Substitutions in a minibinder against a bacterial DUF1844 domain-containing protein

The target is a bacterial DUF1844 domain-containing protein, modelled with the sequence: MPEVTFPAFIMSLNTSVLYHLGEIGDPATGRREPDFDLARHAIDTLVLLEQKTRGNLDKDEEELLKNIIYDVKLRFVTAVKR

The starting minibinder has the sequence: MSKTAKLLVLFGKIERTLSRLHRKAVKEKGADSPEAQQLLGFVNFTKAEMEVARQQLAREEAAAANQ

Structure prediction before any mutation:
């Protein structure tokens, strides 16, 4: 049975943001197809996750999610200013 | 601080957290457990992104020094 862990879920959303920002290519094809609406959607998903899990994460999970959200928001703001 | 430098600092924090999670999974479930292996993969992914950021920062600093 496939194992689903909270860090794995966070990192999959992080990868989705990076892909939609054009920071990385499609793992299957290598193509970069930026879509800032989808990037924002993935960021909003991370923010919602933080809100719904508040008080329910251990220290490392909370720190990982917080730093990932900060990272992807910084990348998004930088990308849209170009 | 440049965007690249800020990202490198953030990647450092993320890598340290993922490394702690990896060590905890190794201790609790063993180094060959699916969870420990997955976390090691995330650690390595983050280290690769850190290396790319270091190379980019070095290029930015070299370009600034040549102006």
């Amino acid at each position: 049975m496939p194992e689903v862990t909270f860090p794995a879920f966070i990192m999959s959303l992080n990868t989705s943001v990076l892909y939609h920002l054009g920071e990385i290519g499609d793992p299957a094809t290598g193509r970069r197809e930026p879509d800032f609406d989808l990037a924002r959607h993935a960021i909003d998903t991370l923010v919602l996750l933080e809100q719904k899990t508040r008080g329910n994460l251990d220290k490392d999970e909370e720190e990982l999610l917080k730093n990932i959200i900060y990272d992807v928001k910084l990348r998004f703001v930088t990308a849209v200013k170009r | 601080m440049s965007k690249t430098a800020k990202l490198l600092v953030l990647f450092g924090k993320i890598e340290r957290t993922l490394s702690r999670l990896h060590r905890k999974a190794v201790k609790e479930k063993g180094a060959d457990s699916p969870e420990a292996q997955q976390l090691l993969g995330f650690v390595n992914f983050t280290k690769a992104e850190m290396e790319v950021a270091r190379q980019q920062l070095a290029r930015e600093e070299a370009a600034a020094a040549n102006q």

All structures and changes in binding described here are computed predictions, not measurements.

1. L10F, L18G and E35K together are predicted to be harmful relative to the starting design, which remains the parent, the best design so far. In the parent's first helix, Leu10 rests on target Tyr70 and Asp71, and Leu18 on target Met11 and Leu64; in its second, Glu35 lies against target Thr5, near the like-charged Glu3. The variant cannot be placed reliably on the target. Glycine removes a hydrophobic side chain and may loosen the helix, but no single substitution can be blamed.

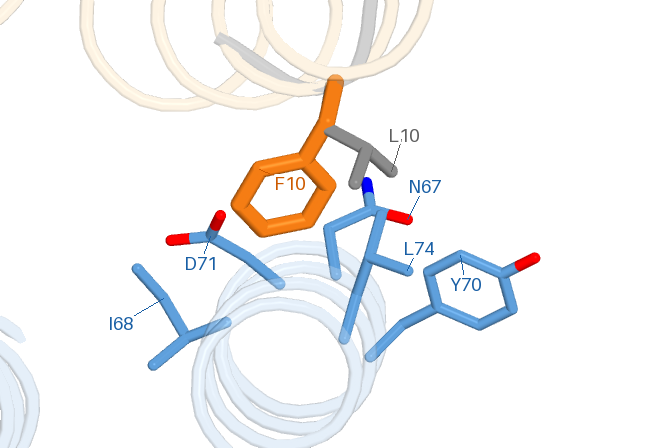
L10F laid onto the parent's pose, with the old side chain gray, the new one orange, and target residues including Tyr70 and Asp71 blue. In every panel, a dashed line is a polar contact in that particular model; a bond that most other predictions lack is treated as absent in the text.

2. F42M is expected to give a weaker binder. Phe42, in the binder's second helix, packs against target Ala8 and Met11, whereas the methionine variant has no dependable pose. Both side chains are hydrophobic, so the broad, rigid ring may be what matters.

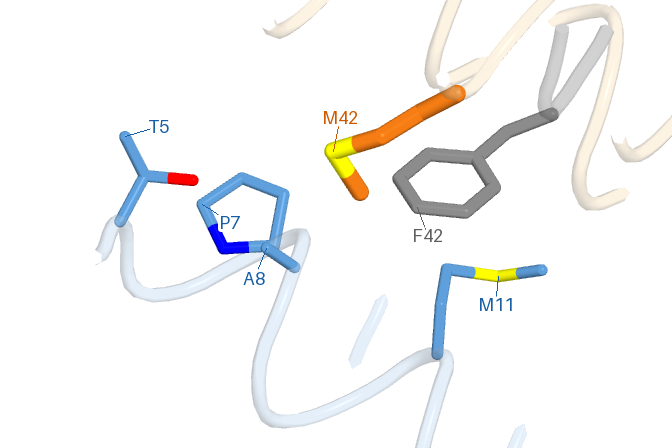
F42M beside target Pro7, Ala8 and Met11.

3. T17K is predicted to be harmful. Binder Thr17, in the first helix, sits against target Asp60 and Leu64 and hydrogen-bonds to Glu63. Lysine might seem suited to these acidic neighbours, but its complex is uncertain, and the site perhaps needs threonine's compact shape and hydroxyl.

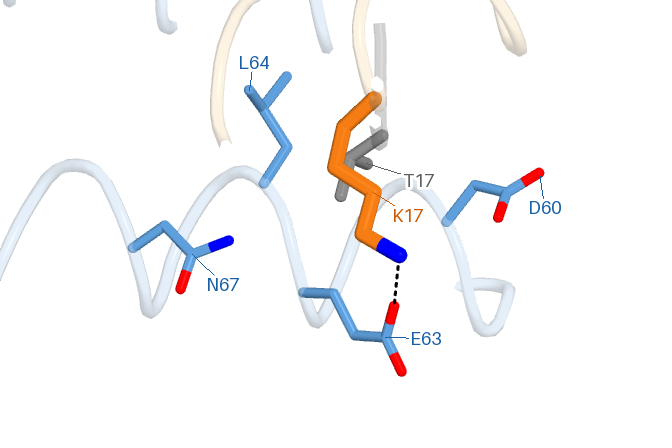
T17K among target Asp60, Glu63 and Leu64.

4. L10A is predicted to be harmless, though no improvement, and is not kept. Binder Ala10 still touches target Tyr70 but no longer Asp71, while binder Phe11 and Lys13 gain contact with target Asp71 and Asn67, respectively. Leucine's bulk appears dispensable here.

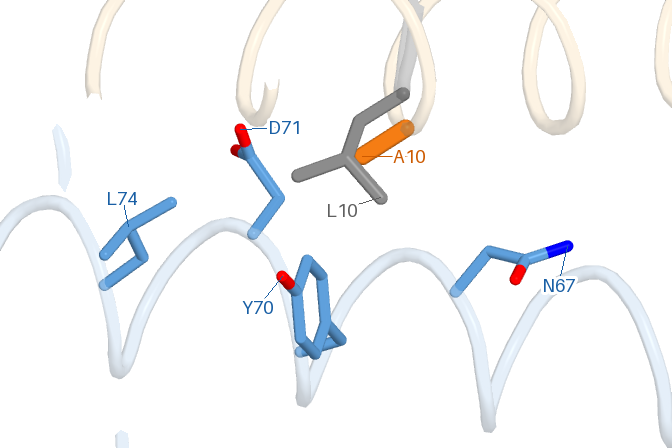
L10A near target Asn67, Tyr70 and Asp71.

5. With L7V, E35R and L39G, the binder is expected to be about as strong as the parent, which stays. Binder Val7 retains leucine's contact with target Leu74 and adds Arg75. Binder Arg35 turns a like-charge pairing with target Glu3 into a salt bridge, and Gly39 gives up a marginal contact with target Pro7. Losses may offset the gains: salt bridges from binder Lys29 to target Glu3 and from binder Glu49 to target Arg75 disappear.

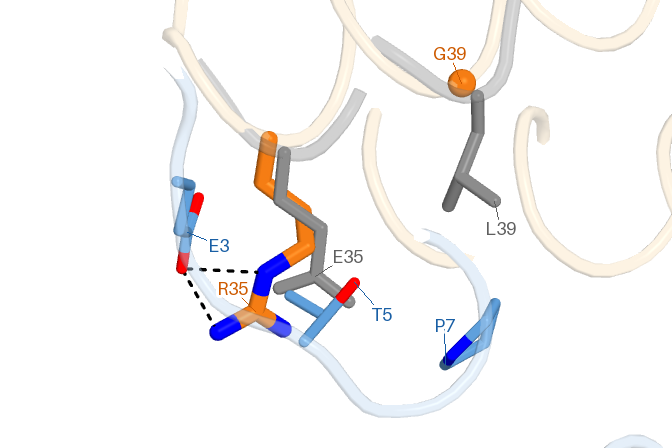
E35R and L39G with target Glu3, Thr5 and Pro7.

6. R20Y is expected to weaken binding. Arg20, in the binder's first helix, forms salt bridges with target Asp60 and Glu63, and the variant yields no trustworthy complex. The cause could be the lost charge, a bulky ring poorly suited to this acidic patch, or both.

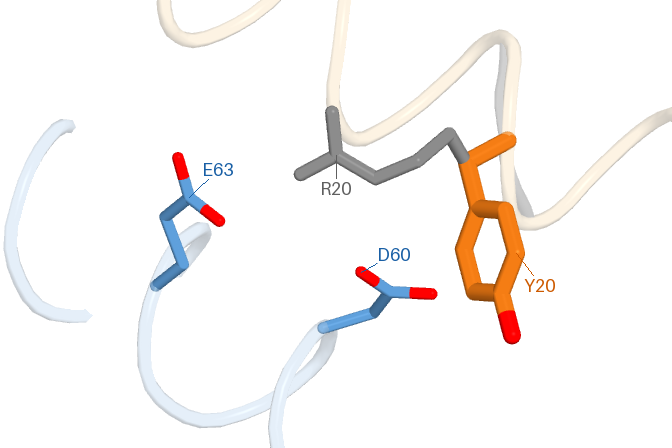
R20Y laid onto the parent's pose, beside target Asp60 and Glu63.

7. F42V is predicted to be harmful. With no reliable placement, the new contacts are unknown, but a short, branched valine probably cannot cover target Ala8 and Met11 as binder Phe42 does. As with methionine, hydrophobicity alone seems insufficient.

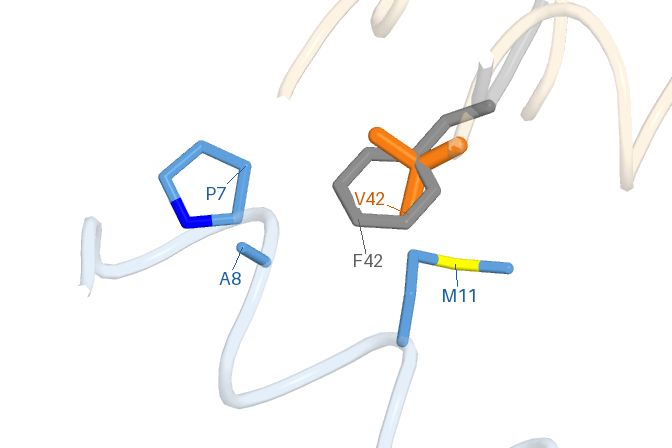
F42V beside target Pro7, Ala8 and Met11.

8. L10N is expected to give a far stronger binder, and this variant becomes the parent. Where leucine lies on target Tyr70 and Asp71, binder Asn10 packs against target Asn67 and Tyr70 and hydrogen-bonds to the Asn67 backbone. Binder Phe11 and Lys13 gain the same contacts as with L10A. Since alanine brings no predicted benefit, the likely source is asparagine's own polar fit against target Asn67.

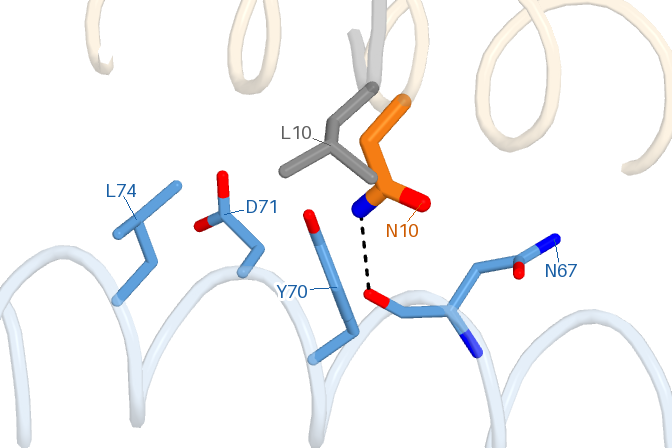
L10N near target Asn67, Tyr70 and Asp71.

9. The combination of T17R, R20Y and Q38H is predicted to be very harmful. In the parent, Thr17 and Arg20 engage target Asp60 and Glu63, while Gln38, in the second helix, hydrogen-bonds to the backbone of target Glu3. The variant's pose is unresolved. The outcome agrees with those of T17K and R20Y alone, although each substitution's share is unknown.

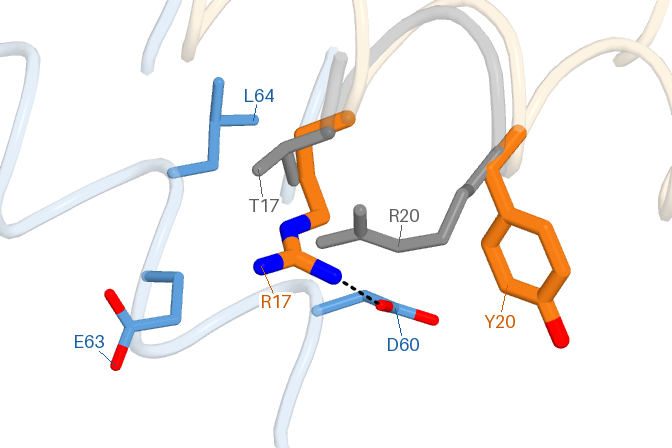
T17R and R20Y with target Asp60, Glu63 and Leu64.

10. L21M, E49R and A53T are jointly predicted to be helpful, and all are carried forward. In the binder's first helix, Met21 keeps leucine's contacts with target Pro7 and Asp60 and extends to Glu61 and Leu64. In the second, Arg49 trades glutamate's salt bridge with target Arg75 for one with target Glu23, also bonding to that residue's backbone and touching Ile24, although it lies near the like-charged Arg75. Binder Thr53 only grazes target Arg75. Elsewhere, binder Gln38 gains a hydrogen bond to target Thr5, and binder Leu39 and Phe42 settle against target Pro7. Fuller packing and the new charge pair are both plausible contributors, but neither is isolated.

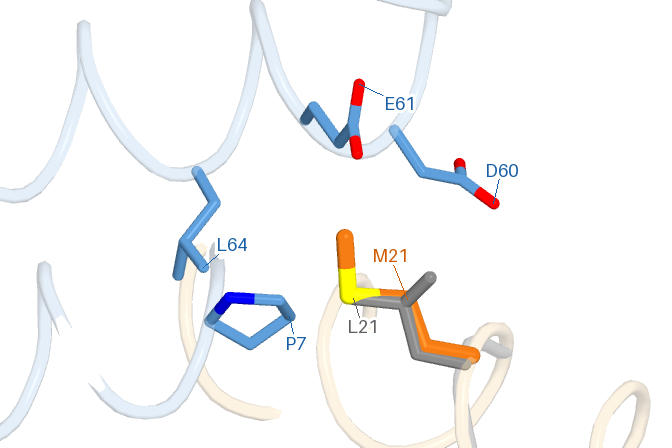
L21M among target Pro7, Asp60, Glu61 and Leu64.

11. K6Y is expected to make a weaker binder. Lysine and tyrosine at this position, early in the binder's first helix, both merely brush target Tyr70 and Leu74. The contacts do not explain the loss.

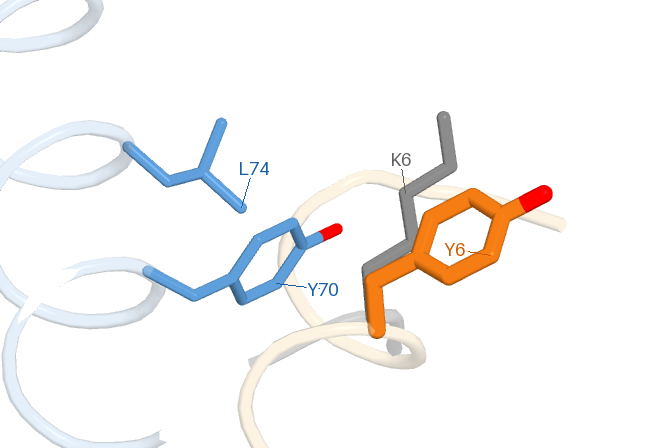
K6Y near target Tyr70 and Leu74.

12. F11L is predicted to be helpful and passes into the parent. Binder Phe11, in the first helix, presses on target Asp71 and Arg75, which Leu11 scarcely reaches. Added contact therefore does not explain the gain. A smaller side chain may sit more easily against this charged stretch of helix, but that is conjecture.

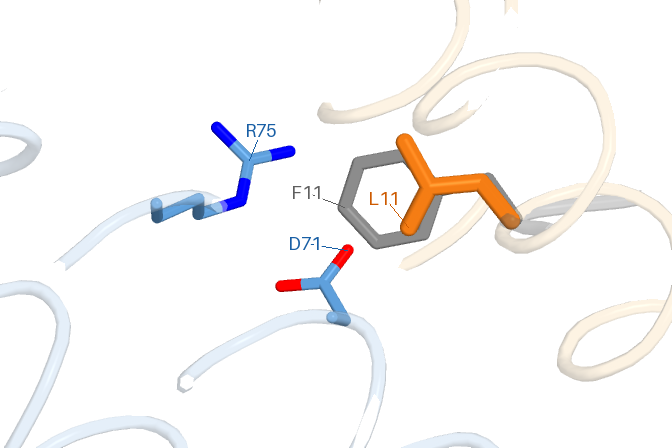
F11L beside target Asp71 and Arg75.

13. K13I, A31E and Q67N together are predicted to be harmless, and the parent is unchanged. Binder Lys13 lies on target Asn67, whereas Ile13 lies on target Glu63. Binder Thr17 adds packing on that glutamate, and binder Lys24 gains a salt bridge with target Asp60, without evident benefit. Binder positions 31 and 67 are in loops and make no lasting target contact before or after.

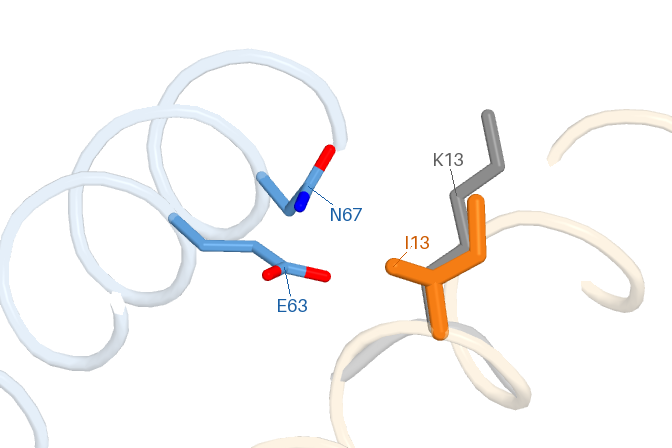
K13I with target Glu63 and Asn67.

14. E35N leaves predicted binding about the same and is not adopted. In this parent, Glu35 only skims target Thr5, and Asn35 is similarly marginal against target Glu3 and Thr5. With so little contact, removing the charge seems to matter little.

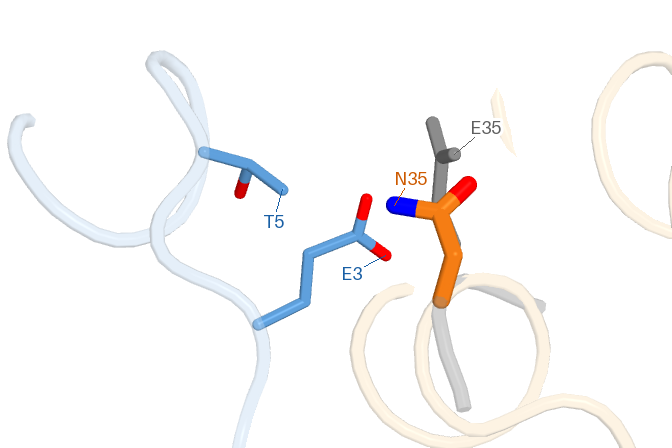
E35N near target Glu3 and Thr5.

15. L39D is predicted to be harmless but is not retained. Binder Leu39 rests on target Pro7, whereas aspartate makes no consistent contact. Binder Gln38 also loses its hydrogen bond to target Thr5, which binder Glu35 now packs against. The lost interactions appear to be peripheral.

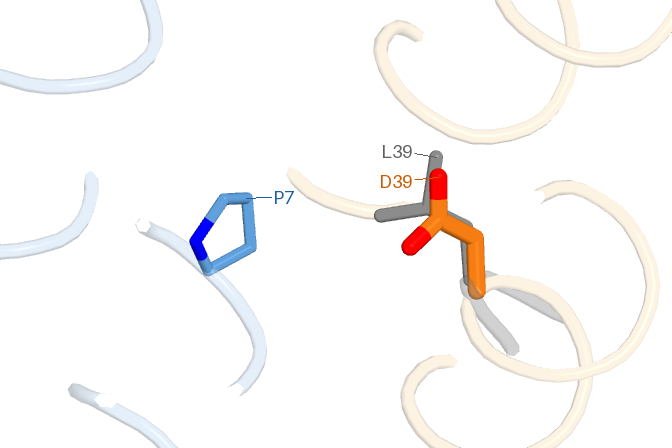
L39D beside target Pro7.

16. I14V is expected to give neither a stronger nor a weaker binder, so the parent stands. In the binder's first helix, Val14 packs against target Asn67 and Ile68 just as Ile14 does. The shorter branched side chain apparently preserves the fit.

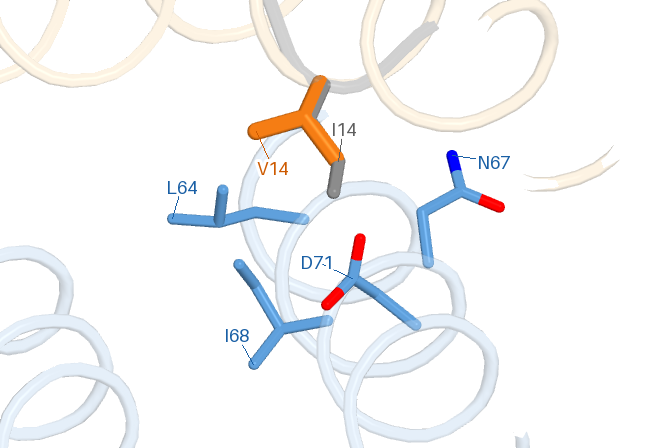
I14V among target Leu64, Asn67, Ile68 and Asp71.

17. Q38N is predicted to be harmless and is not carried forward. Binder Gln38 hydrogen-bonds to target Thr5 and the Glu3 backbone, whereas the shorter Asn38 hardly reaches Glu3, and binder Phe42 loses contact with target Pro7. Such bonds to a loop may be worth little because water can replace them.

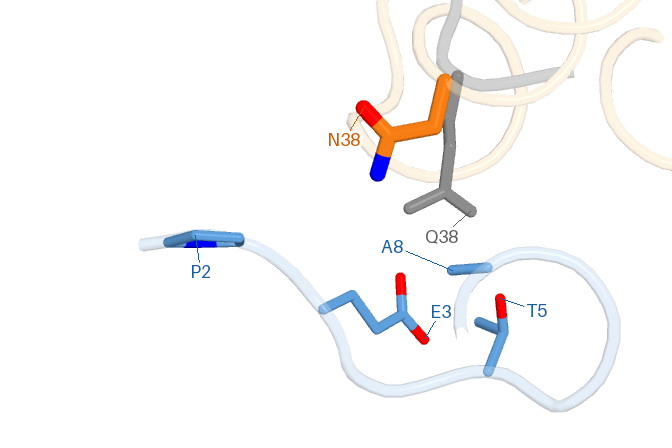
Q38N near target Pro2, Glu3, Thr5 and Ala8.

18. With I14S, L18R and R49N, the design is expected to be a far weaker binder. Binder Ser14 loses isoleucine's packing on target Ile68 and only grazes Asn67. Binder Arg18 still lies on target Met11 and Leu64, but brings a charge to that hydrophobic surface. Binder Asn49 lacks the salt bridge to target Glu23 and the contact with target Leu18, and binder Lys13 and Thr17 lose packing too. Disruption of the hydrophobic centre is a reasonable reading, though the effects cannot be separated.

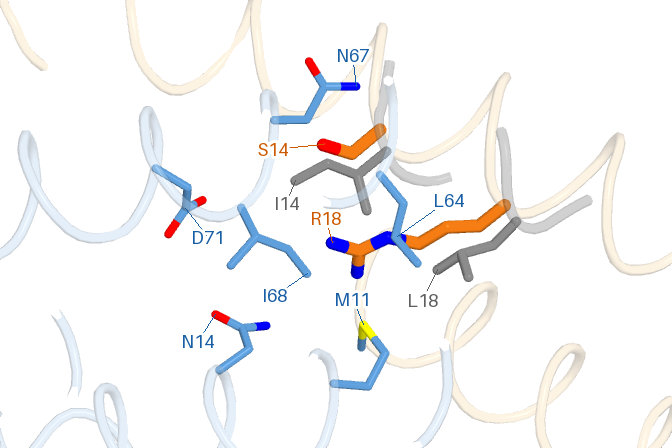
L18R and I14S with target Met11, Leu64, Asn67 and Ile68.

19. K13I, R20S and L40G are together predicted to be harmless, and the parent is kept. Binder Ile13 retains only a trace of lysine's contact with target Asn67, and binder position 40 has no steady contact either way. Binder Ser20 replaces the salt bridges to target Asp60 and Glu63 with a hydrogen bond to Asp60, while binder Lys24 forms a possibly compensating bridge to that aspartate. Arginine is thus replaceable in this setting, suggesting that lost charge alone may not account for R20Y.

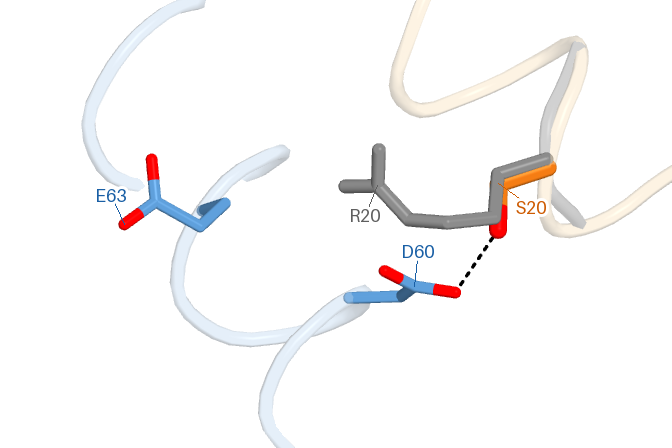
R20S beside target Asp60 and Glu63.

The best design overall is that of trial 12, which carries L10N, F11L, L21M, E49R and A53T. It is expected to be a far stronger binder than the starting design, and its interface is modelled with confidence.

Its sequence is: MSKTAKLLVNLGKIERTLSRMHRKAVKEKGADSPEAQQLLGFVNFTKARMEVTRQQLAREEAAAANQ

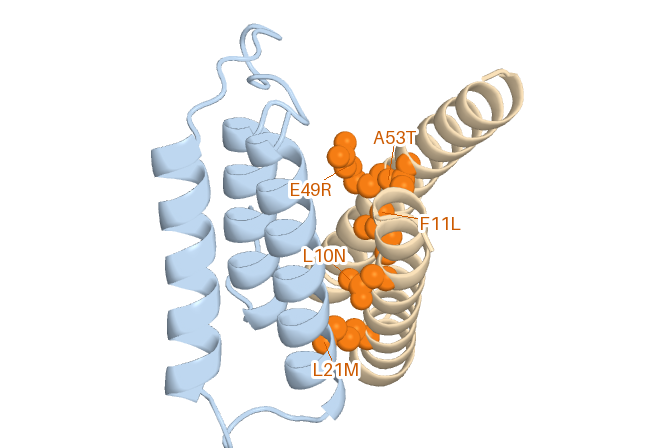
The whole final complex, with the target pale blue, the binder pale orange and side chains that differ from the start as orange spheres.

Against this target, the predictions favor a hydrophobic centre bordered by well-fitted polar groups. Binder Ile14, Leu18 and Met21 in the first helix, with Phe42 and Phe45 in the second, cover target Pro7, Ala8, Met11, Leu18, Leu64 and Ile68. Binder position 14 accepts isoleucine or valine, whereas position 42 does better with phenylalanine than with methionine or valine. The clearest single preference is for asparagine at binder position 10, within reach of the backbone of target Asn67, and leucine is preferred to phenylalanine at binder position 11. Facing target Asp60 and Glu63, the binder is well served by threonine at 17 and arginine at 20, although serine at 20 is tolerated in one combination. Binder Met21, Arg49 and Thr53 are favored as a set, with Arg49 paired to target Glu23.

The predictions argue against long basic side chains at binder position 17 and tyrosine at 6 or 20. On the evidence of combined substitutions only, they also discourage serine at 14 and glycine or arginine at 18. The single substitutions at binder positions 35, 38 and 39, which face the target's N-terminal end, leave predicted binding about the same, so this edge of the interface appears the more forgiving.